Scientist: The surface this binder covers is mostly beta strands and their neighbouring loops, with both hydrophobic and charged side chains. It belongs to a bacterial CYTH domain-containing protein, and the design is a helical minibinder of 67 residues.

The target sequence is: MSNHFDGKYEAEIKYRLADHSAFLSQLSTMHAEPFVVNNEETDWFFDTQQTHLADGNVSMSVRTMTPSGIKLWIVKGPAASECKAINIDDHEHVRNMLLTLGYRCTMTLTKTRSVWFLGDIHITLDHINGAGWFAEFAIMTHDETKLAEYRERLREKAAEFGLTDDMIEKQSYKQLVSSMQKNNCNAE

The starting binder is: SIDDVIARAKTAGPDDVEPLFRELARLQYRGEGDREKFAEAYSLLLELAQNNPEGQALLKAFAYSDY

Here is the predicted structure of the unmutated complex.
């Protein structure tokens, strides 16, 4: 099993792309190895009406994916690097359970995601409908004390793609999309 | 070939899950195979991954994204 999936912590930086075609060309030039190609992800996000999870810096979602068929129940936070997920068989049933527990769907997010490996670096290209194109550079680790060192490596690698600090997107996709949607749980 | 990946997936053990996912990605990137065969290949690998710790780690990696 490769190091790309081995770790509790993720060092990561997200960039907003002005020219995704140039980004793809550079990936090819650098011989990045594809791992996931145009995987369509749909997330339904859940919270209480009082936003208890968001107020605690937690997000909870149910994710489906095509063509892989992978379905996940995902909880992220409260620390930015924390993510817990479990594979599920029946995303509709899990959604119904969350509704019974008093959660409501607060938004949906759909993206097309591709992933490459370049050494120990995990490179992601995302298209978010209505928000544009983004690249994410990441390294997984078991050692939280290495996160700052690894983020610096990621900045240096991103510079080889022409990506500079002013292109860094600090908002999550959830934050970016939520300003464009209210209570949008129509993908079933 | 996609047929070769499907055949290998039917006899795959835990250590084969990631290599076969990578081969599927390369085939998709090159446009080699049809939608029905990719769906079959993914179904076989997903079932294998769900039932072992290394496969579960791979599936968890699909959860890592910004939010």
């Amino acid at each position: 099993m490769s190091n790309h999936f081995d770790g509790k912590y993720e060092a990561e930086i997200k960039y907003r792309l002005a020219d995704h075609s140039a980004f793809l060309s550079q990936l090819s030039t650098m011989h990045a190895e594809p791992f996931v190609v145009n995987n369509e992800e749909t997330d339904w996000f859940f919270d209480t009406q009082q936003t208890h999870l968001a107020d605690g810096n937690v997000s909870m979602s149910v994710r489906t994916m095509t063509p892989s068929g992978i379905k996940l129940w995902i909880v992220k936070g409260p620390a930015a690097s924390e993510c817990k997920a479990i594979n599920i068989d029946d995303h509709e049933h899990v959604r119904n359970m969350l509704l019974t527990l008093g959660y409501r769907c607060t938004m949906t997010l759909t993206k097309t995601r591709s992933v490459w490996f370049l050494g120990d670096i995990h490179i992601t290209l995302d298209h978010i409908n209505g928000a544009g194109w983004f690249a994410e550079f990441a390294i997984m680790t078991h050692d939280e004390t290495k996160l700052a060192e690894y983020r610096e490596r990621l900045r240096e690698k991103a510079a080889e793609f022409g990506l500079t600090d002013d292109m860094i997107e600090k908002q999550s996709y959830k934050q970016l999309v939520s300003s464009m949607q209210k209570n949008n749980c129509n993908a079933e | 070939s996609i047929d070769d990946v499907i055949a290998r997936a039917k006899t795959a053990g835990p250590d084969d899950v990631e290599p076969l996912f990578r081969e599927l990605a390369r085939l998709q990137y090159r446009g080699e195979g049809d939608r029905e065969k990719f769906a079959e290949a993914y179904s076989l690998l997903l079932e294998l991954a769900q039932n072992n710790p290394e496969g579960q780690a791979l599936l968890k990696a699909f959860a890592y994204s910004d939010y």

Colleague: Every structure and outcome here is a prediction, with no measurement behind it. Each step is compared with the current lead, the best design so far.

Scientist: The first step is E18L/Y42D/Y67Q. The binder's Glu18 hydrogen-bonds to target Ser2 and touches Phe5, its Tyr42 rests on target Pro67 and Ser68, and its Tyr67 backbone bonds to target Ser172. Would these substitutions make the binder better?

Colleague: Probably not; it looks far worse. No reliable bound arrangement emerges. Losing the glutamate's hydrogen bonds or the Tyr42 ring could matter, but the three effects cannot be separated.

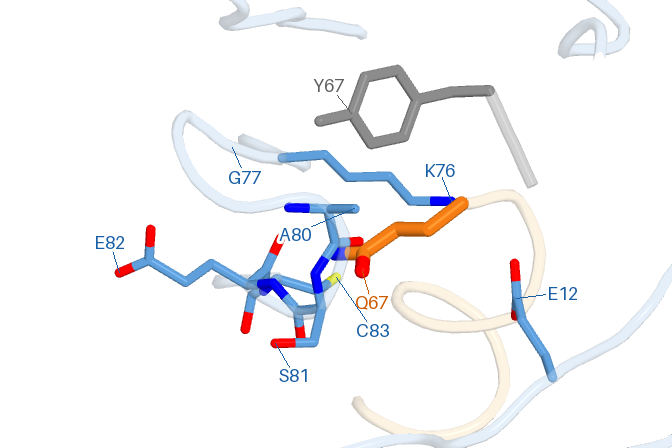
Y67Q is overlaid on the earlier pose near target Glu12, Lys76 and Cys83, with the old side chain gray, the new one orange and target residues blue. Here and below, any dashes link polar atoms that lie close in one sampled model; a bond that most other predictions lack is treated as absent in the text.

Scientist: Binder Val17, in helix 2, has no steady target contact. Would V17I be a stronger or a weaker candidate for binding?

Colleague: Stronger, it seems, so it becomes the current lead. Ile17 makes no lasting contact either, so its contacts don't explain the gain. The extra carbon might improve the binder's own packing.

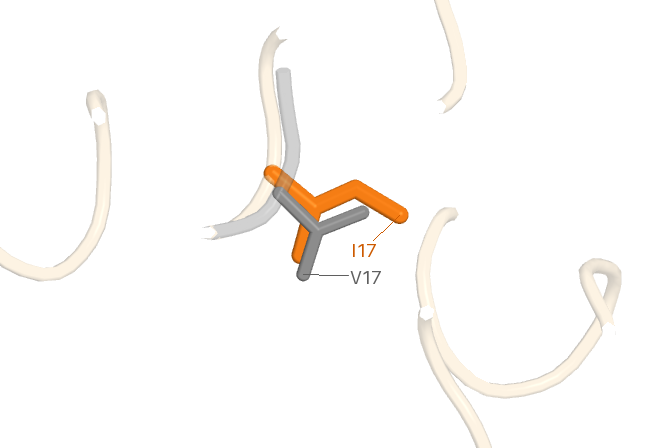
V17I is shown with no target residue near enough to draw.

Scientist: Binder Lys60, in helix 4, lies against target Ala85. Is K60W predicted to strengthen or weaken binding?

Colleague: Predicted to weaken it greatly. The variant cannot be placed on the target with confidence. Perhaps a rigid indole doesn't fit where a flexible lysine does.

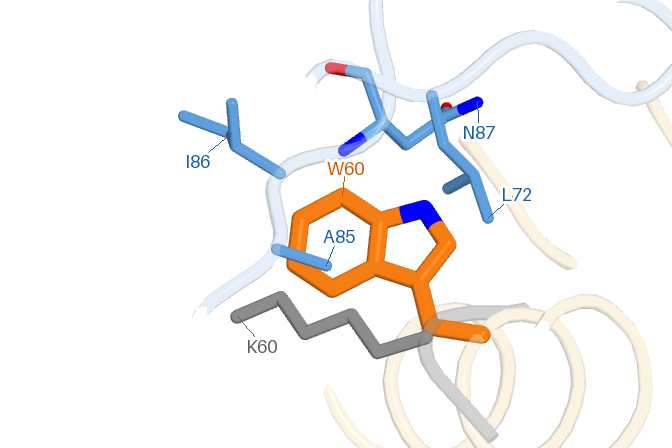
K60W is overlaid on the earlier pose beside target Leu72, Ala85, Ile86 and Asn87.

Scientist: Next is R22W/R26Q/Y67H. Binder Arg22 lies on target Phe35 and Phe117, and binder Arg26 forms a salt bridge with target Glu33 and touches Pro34. In the current lead, binder Tyr67 only grazes the target. Is this a worse binder than the lead?

Colleague: Yes, it is predicted to bind far worse, with no dependable pose. Tryptophan's bulk is one possible cause, but no substitution is isolated.

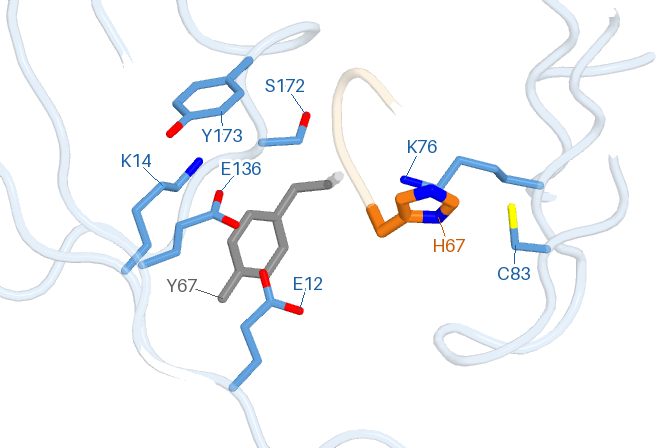
Y67H is overlaid on the earlier pose near target Glu12, Lys14, Lys76 and Tyr173.

Scientist: Binder Gln28 touches target Val37, binder Leu59 sits against target Ile70 and Asn87, and Tyr67 is still loosely engaged. What is the expected outcome of Q28E/L59I/Y67F?

Colleague: Probably diminished binding. Glu28 keeps its contact and the new Phe67 reaches target Phe45 and Lys76, but Ile59 loses target Ile70. Binder Arg22 and Phe62 also leave target Phe35, so poorer hydrophobic packing may be responsible.

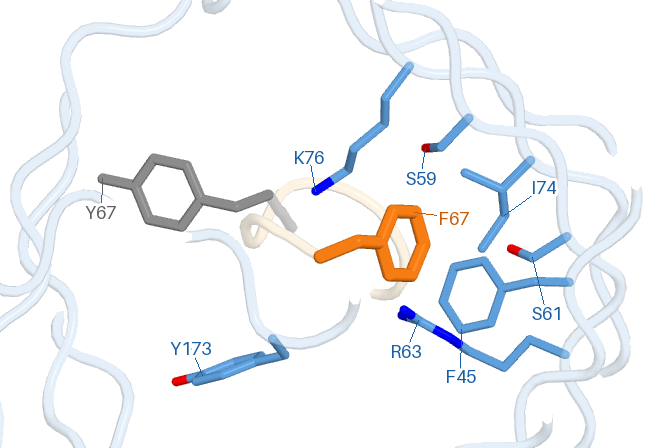
Y67F is shown among target Phe45, Arg63, Lys76 and Tyr173.

Scientist: Y42H/S65F/Y67F replaces those two binder tyrosines and Ser65, in the tail after helix 4. That serine hydrogen-bonds to target Glu10 and, through its backbone, Arg113. Would this make the binder better?

Colleague: Probably not; it looks unchanged, and the lead stays. His42 still covers target Pro67 and Ser68. Phe65 trades the Glu10 bond for packing against target Val115 and His122, Phe67 lies along target Lys76 and Ala80 to Cys83, and binder Asp66 gains a salt bridge to that lysine. Gains and losses may cancel.

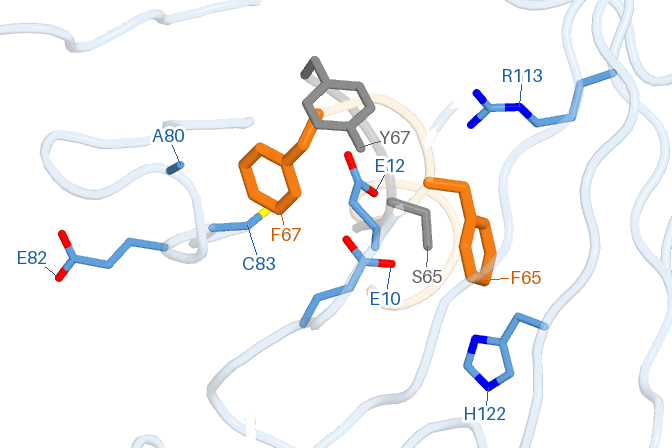
Y67F and S65F are shown with target Glu10, Cys83, Arg113 and His122.

Scientist: Binder Tyr29 just brushes target Val37 and Trp116, while binder Lys60 and Ser65 have the partners already described. Would Y29W/K60E/S65H be a stronger or a weaker candidate?

Colleague: Stronger, it seems, and all three carry forward. Trp29 settles against target Leu27, Pro34, Val37 and Trp116, suggesting that the larger ring covers this hydrophobic patch better. Glu60 touches target Ala85 and Ile86. His65 meets target His122 while its backbone bonds to Glu10 and Lys76, and binder Asp66 gains bonds to target Arg113 and Tyr173. Any of these could contribute.

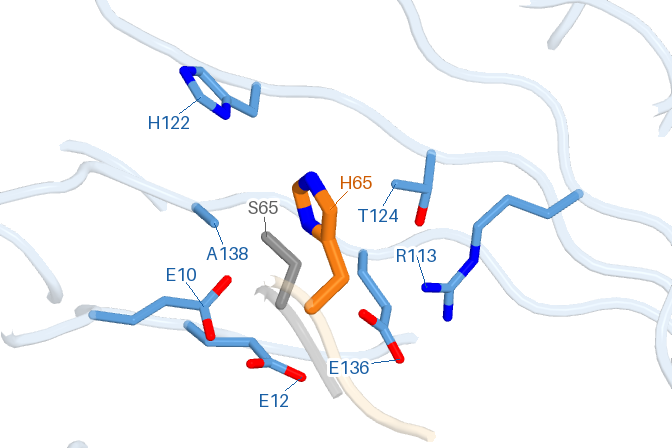
S65H is shown with target Glu10, Arg113, His122 and Thr124.

Scientist: Now A57G/E60A/D66N. Binder Ala57 has no regular target partner, and Glu60 has the two you just named. Binder Asp66 pairs with target Lys14, contacts Ser172 and Tyr173, and makes backbone bonds to Glu12, Arg113 and Glu136, though Glu136 brings a like charge close. Is this predicted to strengthen or weaken binding?

Colleague: Predicted to weaken it greatly. The binder shifts, Asn66 bonds to target Arg63 instead, and Ala60 only skims target Phe5. The aspartate's charge may help position the tail, though glycine could also loosen helix 4.

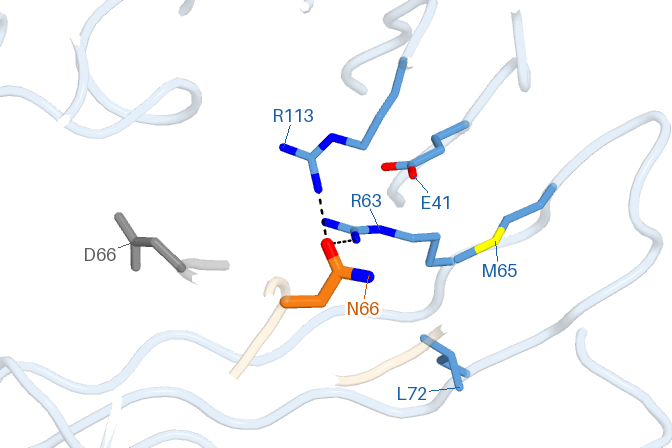
D66N is shown near target Glu41, Arg63 and Arg113, with the old binder overlaid on the new pose.

Scientist: Y42L/A57P/Y67K revisits binder Tyr42 and Ala57. Binder Tyr67 now nestles against target Phe45, Ser59, Ser61 and Lys76, with hydrogen bonds to Ser59 and Lys111. Is the result worse than the current lead?

Colleague: Yes, its modelled binding is far worse. Leu42 keeps the tyrosine's partners, but Lys67 scarcely reaches target Lys76 and Tyr173. Positive charge may be unwelcome beside that lysine, and Pro57, still clear of the target, may distort its helix.

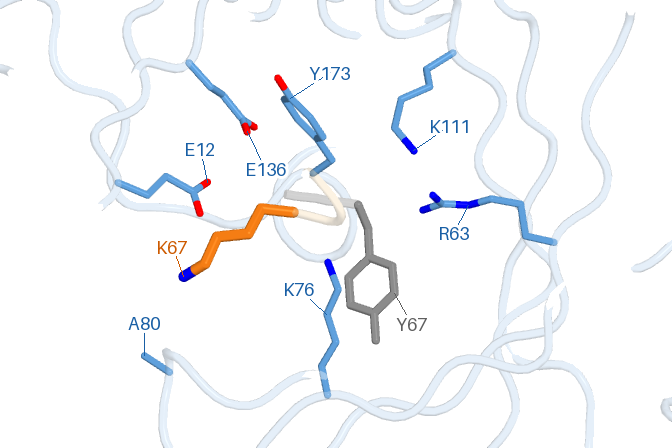
Y67K is shown with target Lys76, Lys111 and Tyr173.

Scientist: R22M/Y64L/Y67G removes that same ring. Binder Arg22 currently touches target Glu33 and Phe117, and binder Tyr64 meets target Phe5, Cys83 and Met140, with a backbone bond to Arg113. What is the expected outcome?

Colleague: Probably improved binding, making this the current lead. Met22 adds target Phe35, plausibly because an uncharged, flexible chain suits that aromatic patch. Leu64 keeps all those partners but Cys83, and Gly67 retains the backbone bond to target Lys111. The credit can't be divided, but in this combination both rings appear dispensable, as does binder Arg26's salt bridge, which disappears.

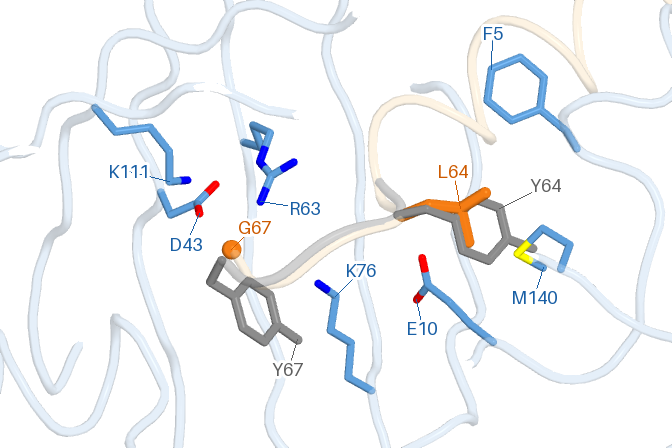
Y67G and Y64L are shown with target Phe5, Lys76, Lys111 and Met140.

Scientist: Binder Thr11 and Lys37 lack steady target contacts. Binder Ala63 sits on target Ile74, its backbone bonded to Lys76. Would T11A/K37S/A63V make the binder better?

Colleague: Probably not; it looks far worse. The pose moves, and Val63 lands on target Ile70 and Leu72. The other two positions remain off the interface, so crowding by valine is a suspect.

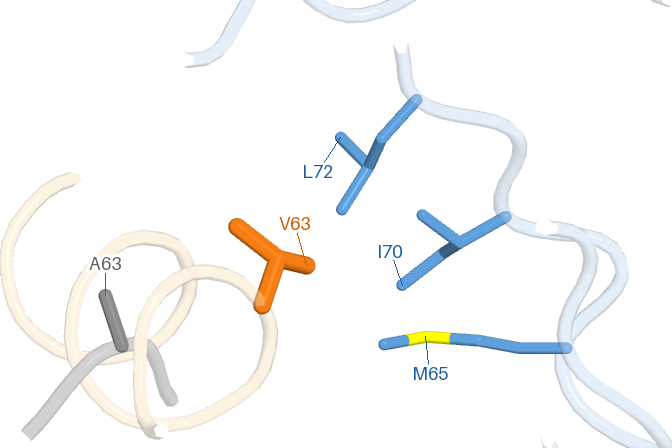
A63V is shown near target Met65, Ile70 and Leu72, with the old binder overlaid on the new pose.

Scientist: Binder Leu59 still spans target Ile70 and Asn87. Would L59I alone be a stronger or a weaker candidate?

Colleague: Weaker, it seems. Ile59 again loses target Ile70, and binder Gln50 loses its bond to target Asn87. Isoleucine branches nearer the backbone, which probably costs it leucine's reach.

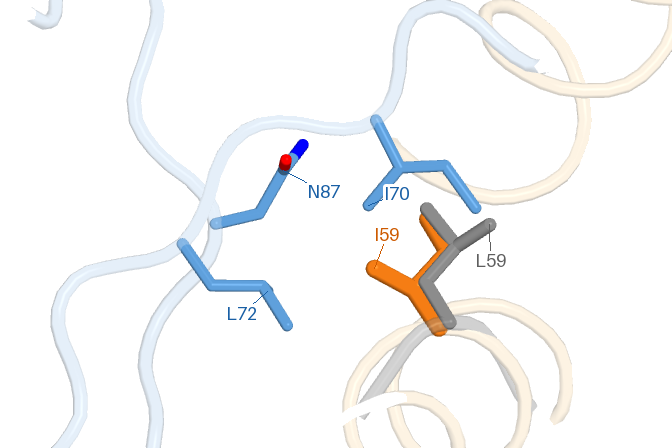
L59I is shown with target Ile70, Leu72 and Asn87.

Scientist: And A63V alone, replacing the alanine on target Ile74? Is it predicted to strengthen or weaken binding?

Colleague: Predicted to weaken it greatly. Val63 exchanges target Ile74 and Lys76 for Met65 and Arg63, and binder Leu59 loses both its partners. Valine is enough to do the damage, suggesting there is room only for a small side chain.

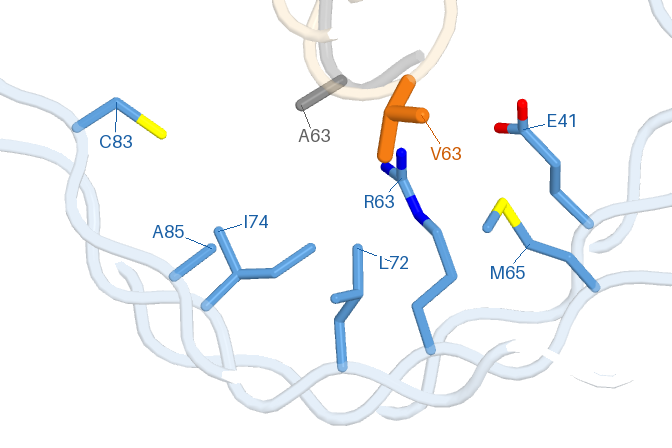
A63V is shown with target Arg63, Met65 and Ile74.

Scientist: M22N/Q50Y/L64M changes binder Met22, on target Glu33, Phe35 and Phe117; binder Gln50, hydrogen-bonded to target Asn87 and Asp89; and binder Leu64, on target Phe5 and Met140. Is it worse than the current lead?

Colleague: Yes, it is expected to bind worse. Met64 adds target Glu10 and His122, but Tyr50 loses both hydrogen bonds, and Asn22 leaves the aromatic rings while bonding to target Pro34's backbone. Either loss could outweigh the additions.

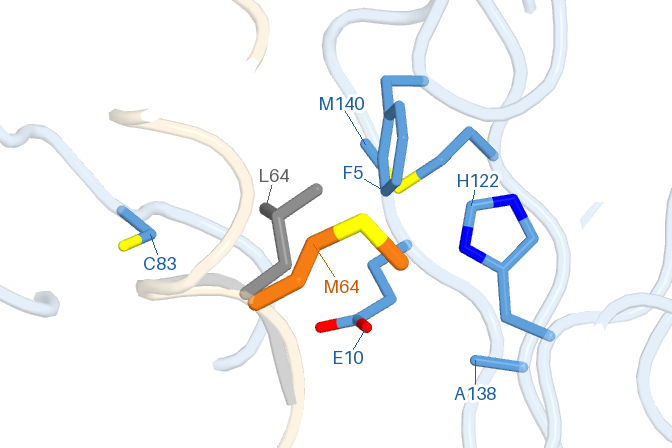
L64M is shown with target Phe5, Glu10, His122 and Met140.

Scientist: Binder Arg26 now rests on target Pro34, binder Glu60 on target Ala85 and Ile86, and Leu64 as before. What is the expected outcome of R26Q/E60Q/L64P?

Colleague: Probably diminished binding. Gln26 keeps its partner, but Gln60 loses target Ile86 and Pro64 loses target Phe5. Binder Asp66 and Gly67 give up backbone bonds to target Arg113 and Lys111, though other bonds form. Proline may redirect the tail, but its effect isn't isolated.

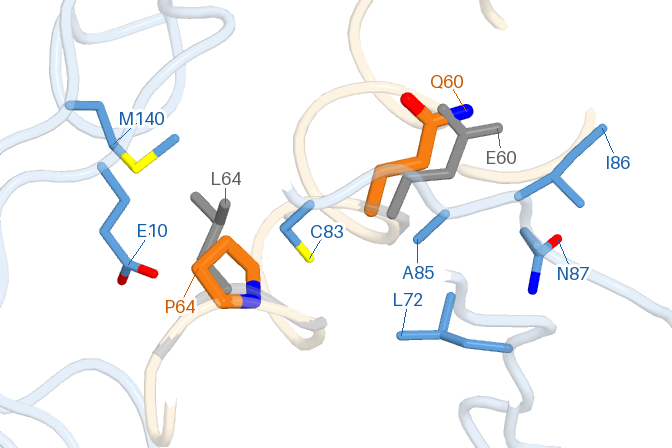
L64P and E60Q are shown with target Ala85, Ile86 and Met140.

Scientist: Which design comes out best overall?

Colleague: The one carrying V17I/R22M/Y29W/K60E/Y64L/S65H/Y67G. It is predicted to bind far better than the start, with a confidently modelled interface.

Its sequence is: SIDDVIARAKTAGPDDIEPLFMELARLQWRGEGDREKFAEAYSLLLELAQNNPEGQALLEAFALHDG

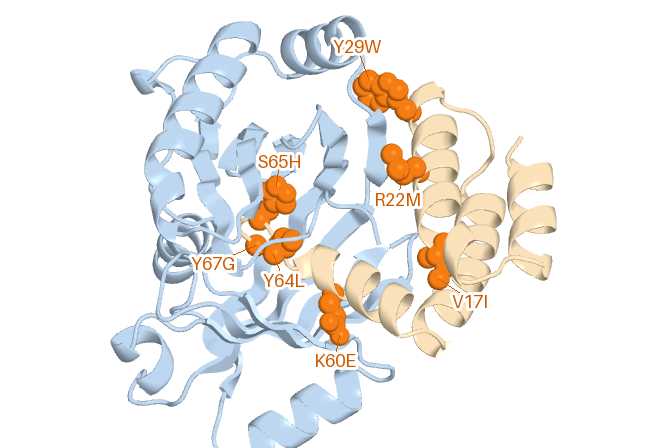
The final complex shows the target in pale blue and the binder in pale orange, with side chains that differ from the start as orange spheres.

Scientist: So what does this target want from a binder?

Colleague: The predictions favor well-fitted hydrophobic side chains. In helix 2, that means Met22 on target Phe35 and Phe117 and Trp29 on target Val37 and Trp116, though both arrive alongside other substitutions. Binder Ile17 helps without steady contact. In helix 4, the clearest preferences are Leu59, reaching target Ile70, and a small Ala63 on target Ile74. Binder Phe62, never varied, covers target Phe35, Val36, Met65 and Ile70.

The favored design also has Gln50 bonding to target Asn87 and Asp89, and a tail held by backbone hydrogen bonds. There, Leu64 meets target Phe5 and Met140, His65 meets target His122, Asp66 pairs with target Lys14, and glycine suffices at the end.

The predictions argue against beta-branched side chains at binder positions 59 and 63 and tryptophan at 60. Less certainly, they discourage glycine or proline at 57, proline at 64, and removing the charge at 66.